User: The target is a DUF5625 domain-containing protein from Pseudomonas, or possibly one domain of it: MKGFPFTLCVLCITPCGGAVKAADAAPLSLKTSGAVAGLSVRIAQGDSYSVRIDYYYPPADLAARKTLWEGAGGVQDNGAPFNVNLRIYDVDDAVVIQDRRISHPTLSSWGDGVLHAELSEVHLPRGRYQITVERRGSAGAIADYRAGVSLVKSW

The starting design is a 67-residue minibinder: NKPFFASNSDETVRAEQYGDRVTIYADGKEYELYVDPSYNVLKIDPAEKRVLFINEKTDDFIIQSYR

Co-folded model of the target and the binder:
């Protein structure tokens, strides 16, 4: 059984209106069914947050982008060929606040060299949380691409 | 029915796509652009205040300025 790599992060909200990231994304293997990504986060300001899969490609490589776009199911297609289990644990209150399966996640946003599939939008009060994403199933054409899981403030 | 979002590399400029409307959030301001819904934001250049759009099916490009 693989261990859970946990990335320690501190979320700090800037007043300048830029997007706020919880920390570096936790790596998520697309090669292995059952791969797990884990985040340990401290929320300094209660707000709505998005848990998402991030798929990376070299920004100038449009062929790679197209492969990821199509293989991750685009915004108008059936989604990625796998499922994920998402669990959010409130460390301070010792309670699971979310435990759900997301089938065939679809793309929801993107940046320079990255495509995102939002798994859940959730309100997180100030506190400490552990977020776990377990991926099950084949990743098909995108299996060799780098991916991760991140937590960001919702738009 | 949901909007889709895109950003530049450091996420200081964000774009919200809903139908043919693209709203650019930059420098505490909002700018509106209009583009055929078959195009998505590919890249945002905040220095030149330009957005590169790609048609996902044809790979055609268009550029618009937000000013």

Where do they meet?

Model: The binder's first strand pairs with the target strand carrying W110, and binder F5, S7 and R14 touch target W155. Binder N40, L42, E56, D59 and F61 meet a helical patch formed by target L62, R65, K66 and W69. All structures and binding effects here come from computation, with no experiment behind them. Each variant is compared with the reference, the best design up to that point.

User: Binder A6, in the first strand, rests against target W110. What does A6W do?

Model: Predicted affinity increases greatly. W6 reaches both W110 and G111, and the broad indole probably covers surface that a methyl group leaves exposed. This variant becomes the reference.

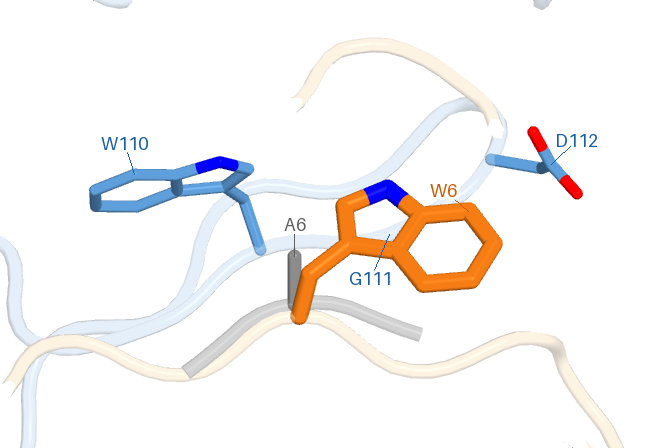
A6W beside target W110, G111 and D112, with the old side chain gray, the new one orange and target residues blue. The close-ups each come from a single predicted structure, whose polar contacts are dashed; the text goes by what most predictions agree on, which may be fewer bonds.

User: Binder F4 lies against target V75, S108 and W110, while the backbone of binder V41 hydrogen-bonds to W110. What about F4M with V41Q?

Model: The pair is predicted to be severely damaging. No reliable binding arrangement emerges, so there are no contacts to interpret, and neither edit can be singled out.

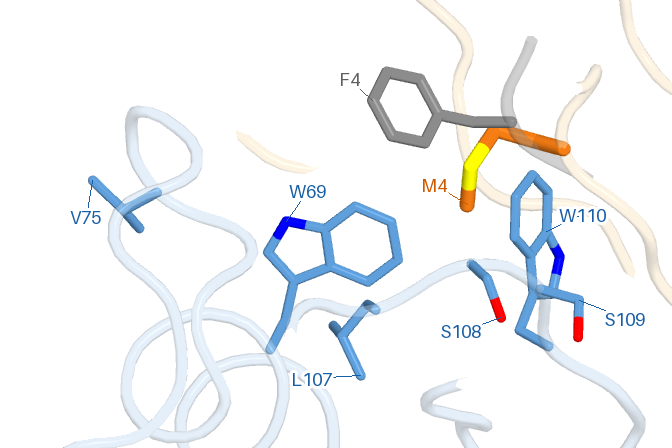
F4M near target W69, V75, S108 and W110.

User: Binder D59 forms a salt bridge with target K66. And D59W?

Model: Predicted affinity decreases. W59 touches target L62, A63 and K66, but this added contact apparently cannot repay the lost charge pairing.

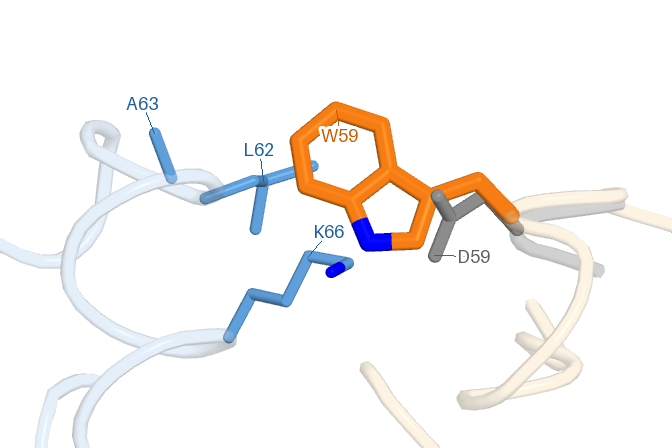
D59W with target L62, A63 and K66.

User: Back at binder V41, with its backbone bond to target W110, how does V41Y fare alone?

Model: It is predicted to be highly damaging, and the binder's placement becomes uncertain. A large ring may not fit where the compact valine sits.

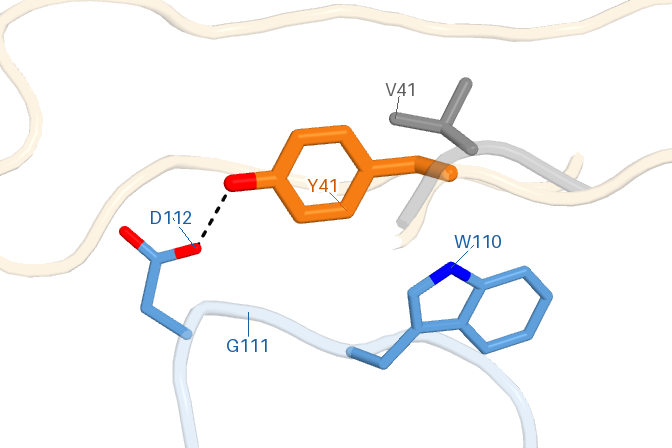
V41Y near target W110, G111 and D112.

User: Next come F4H and S7K. Binder F4 touches target V75, S108 and W110, and binder S7 pairs backbones with W110.

Model: Predicted affinity decreases sharply. H4 keeps S108 and W110 but loses V75. K7 retains the backbone bond and reaches target W155, while binder F5 loses a backbone bond to S108. Weaker strand pairing is a plausible cause, though either edit could be responsible.

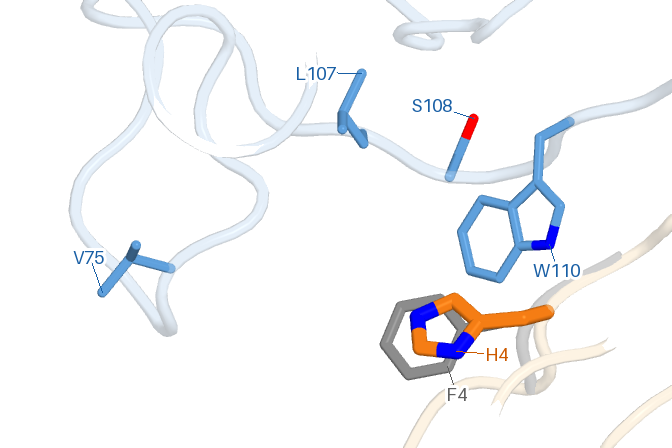
F4H with target V75, L107, S108 and W110.

User: Binder E16 has no lasting target contact, and binder I54 only grazes target R65. What happens with E16K and I54Y?

Model: Together they are predicted to be advantageous, and both enter the reference. K16 settles against target W155, Y54 brushes R65 and K66, and binder N40 regains contact with W69. Lysine can lay its chain and positive charge against an aromatic ring, which may help, but neither edit is isolated.

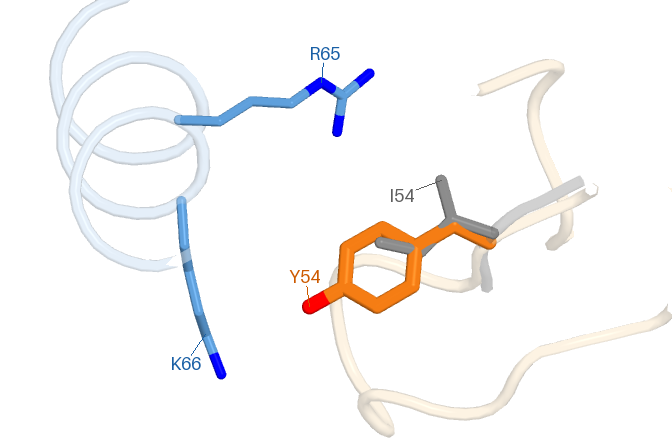
I54Y beside target R65 and K66.

User: Binder N40 sits against target W69 and W110. What does N40Q change?

Model: There is a large decrease in predicted affinity. Q40 still touches both tryptophans, but binder F4 loses target V75, and binder E56 loses its salt bridge to R65. New polar contacts from binder K2 to target D77, T106 and L107 do not compensate. The extra methylene seems to unsettle the surrounding fit.

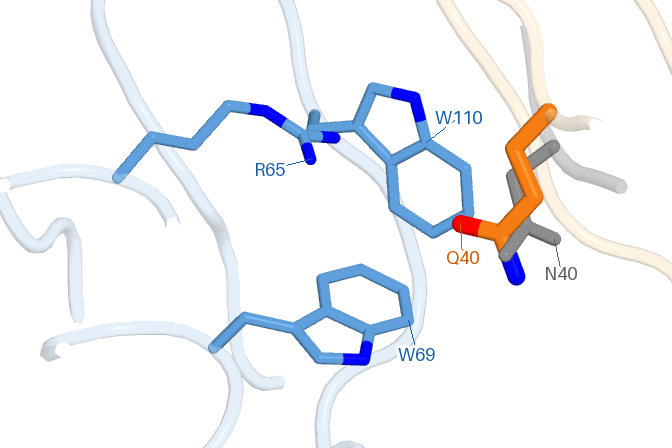
N40Q with target R65, W69 and W110.

User: What about S7D and S9V? Binder S7 has its backbone bond to target W110, and binder S9, in a loop, skims target D112.

Model: This variant is predicted to be strongly damaging. D7 keeps the backbone bond, V9 grazes target K21, and binder W6 gains contact with D112. These contacts do little to explain the drop. An aspartate near the acidic D112 might be unfavorable, but the valine could also matter.

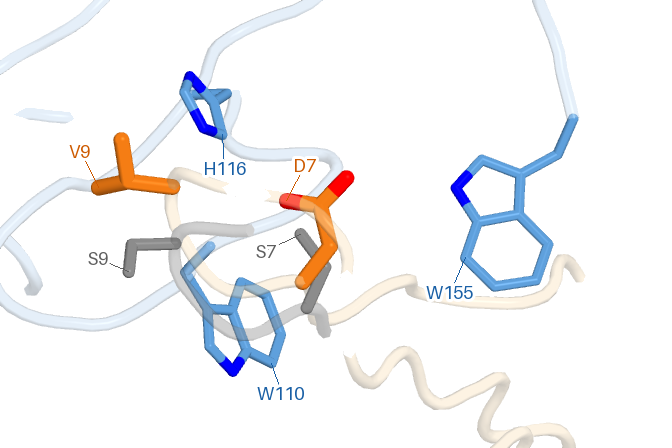
S7D and S9V with target W110, H116 and W155.

User: Binder F4 contacts target V75, S108 and W110. Binder F5 pairs backbones with S108 and W110 and leans on W155. How do F4T and F5R do?

Model: Predicted affinity increases, and the reference takes both edits. T4 still touches V75 and W110, and R5 preserves the backbone bonds and the W155 contact. Binder K2 gains a salt bridge to target E118, and binder K16 a hydrogen bond to the W155 backbone. Threonine suits strands and arginine can stack on tryptophan, so either or both may contribute.

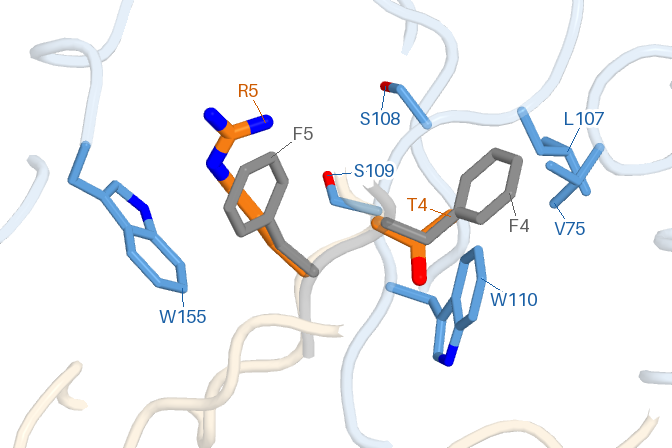
F4T and F5R with target V75, S108, W110 and W155.

User: Binder K2 forms salt bridges with target E118 and E121, while binder K16 rests on W155 and bonds to its backbone. What follows from K2H with K16D?

Model: The combination is predicted to be damaging. H2 makes no persistent contact, and D16 hardly reaches W155. Aspartate is short and lacks lysine's hydrogen-bond donor, a plausible cost, although the lost salt bridges cloud the attribution.

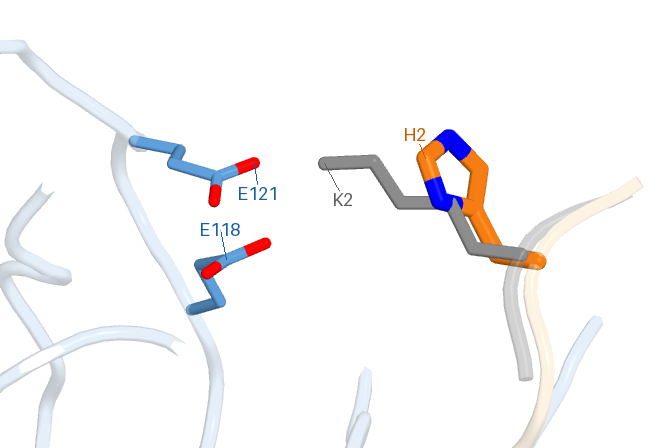
K2H with target E118 and E121.

User: Binder Y25 is in faint contact with target W155. Binder E56 pairs its charge with R65 and touches W69. What about Y25F and E56N?

Model: They are predicted to be tolerated, with little change, and the reference stays. F25 has no regular target contact, while N56 hydrogen-bonds to R65 and still touches W69. A neutral polar group seems able to stand in for the acid.

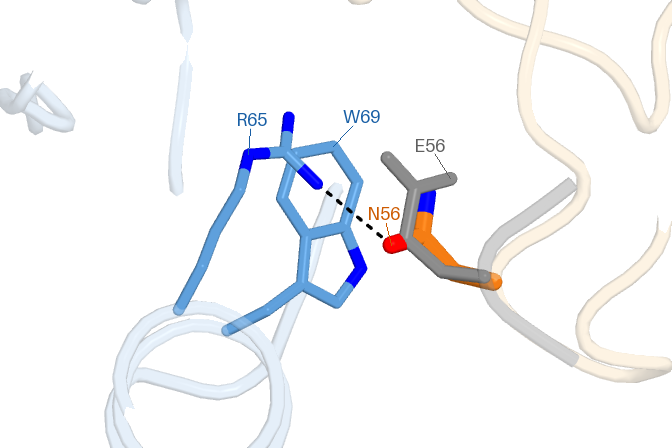
E56N beside target R65 and W69.

User: Now K2P and F61Y. Binder K2 bridges to target E118 and E121, and binder F61 lies against target L62.

Model: Predicted affinity is about unchanged, so neither is kept. P2 only brushes target Q76, Y61 is marginally in contact with L62, and binder L42 loses L62. Binder E11 picks up target A19. The K2 salt bridges look dispensable, which points toward K16D as the likelier cost in the K2H variant.

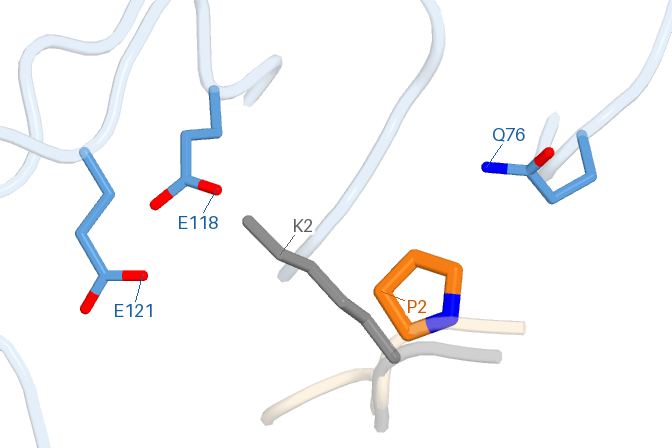
K2P with target Q76, E118 and E121.

User: And V41I with E56N? Binder V41 has the backbone bond to target W110, and binder E56 contacts R65 and W69.

Model: This pair is predicted to be tolerated, without a gain to carry forward. I41 keeps its bond, and N56 touches W69 and makes a backbone hydrogen bond with target K66. Isoleucine is nonpolar and beta-branched like valine, which may be why it fits where the glutamine and tyrosine variants lose a defined pose.

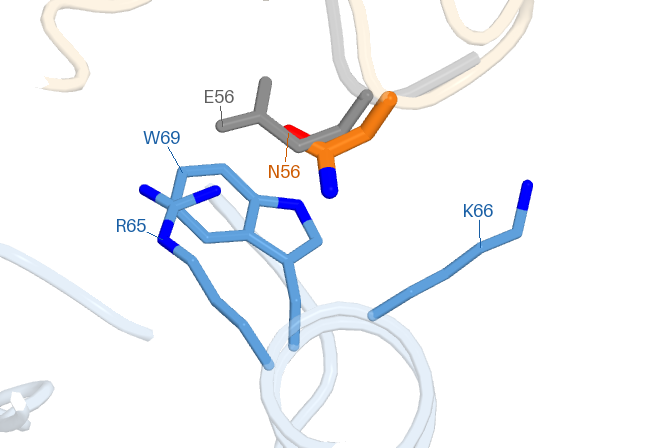
E56N with target R65, K66 and W69.

User: Binder R5 pairs backbones with target S108 and W110 and lies on W155, which binder A15 only skims. What do R5E and A15F do?

Model: Predicted affinity decreases steeply. Yet E5 keeps those contacts and adds a hydrogen bond to W155, while F15 remains at its fringe, so the contacts offer no clear explanation. Glutamate may suit the indole face less than arginine or phenylalanine does, or F15 may crowd the binder's own fold.

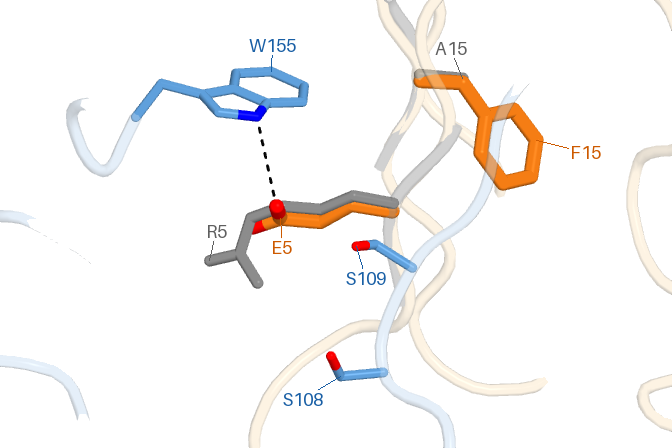
R5E and A15F with target S108, S109 and W155.

User: Binder E11 has no consistent target contact, and binder K16 touches target W155 and bonds to its backbone. What about E11I with K16R?

Model: The variant is predicted to be very damaging. The binder shifts position, I11 finds no stable partner, and R16 touches W155 without the hydrogen bond. Positive charge alone may not suffice at 16, though E11I could also drive the shift.

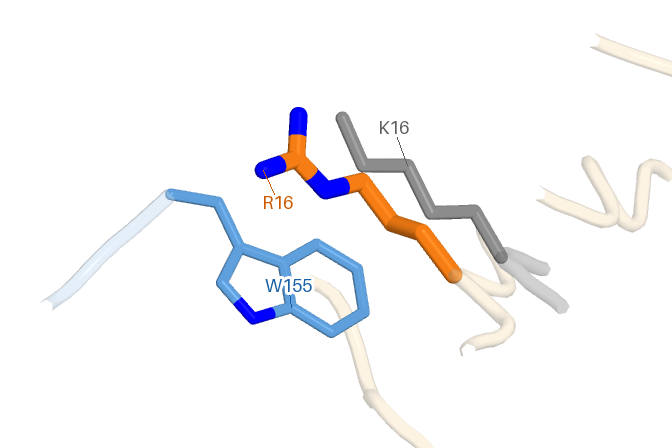
K16R beside target W155.

User: How about E11Y and R14H? Binder E11 lacks a regular partner, and binder R14 rests against target W155.

Model: Predicted affinity decreases. Y11 hydrogen-bonds to target R52, H14 stays on W155, and binder S7 also touches that ring. Histidine may be a poorer partner for tryptophan than arginine is, but the contacts leave the cause open.

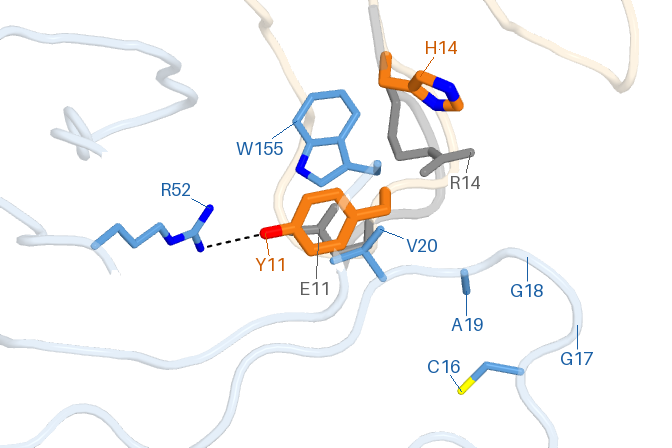
E11Y and R14H with target A19, R52 and W155.

User: Which design is best overall, and what does this target want?

Model: The best carries F4T, F5R, A6W, E16K and I54Y. Its interface is confidently modelled, and its predicted affinity is far above that of the starting design: NKPTRWSNSDETVRAKQYGDRVTIYADGKEYELYVDPSYNVLKIDPAEKRVLFYNEKTDDFIIQSYR

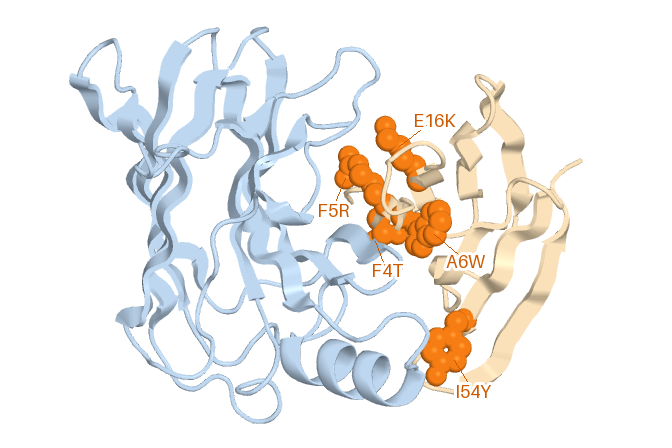
The final complex, with the target pale blue, the binder pale orange and side chains that differ from the start as orange spheres.

The predictions favor a binder strand whose positions 5 and 7 pair backbones with target S108 and W110, with a tryptophan at 6 covering W110 and G111. That tryptophan is the clearest gain from a single edit. Threonine serves at 4, and serine is the safest choice at 7. Around target W155, they favor long, positively charged side chains, specifically binder R5, R14 and K16, although this evidence comes from paired edits.

Near target W69 and W110, the modelled fit calls for the short asparagine at binder 40 and valine or isoleucine at 41. On the helical patch, binder L42 and F61 cover target L62, and an acid at 59 suits K66. Position 56 accepts glutamate or asparagine, and position 2 appears not to need its charge.

The predictions argue against lengthening 40, putting tyrosine at 41 or trading the salt bridge at 59 for bulk. More tentatively, they disfavor acids at 5, 7 and 16.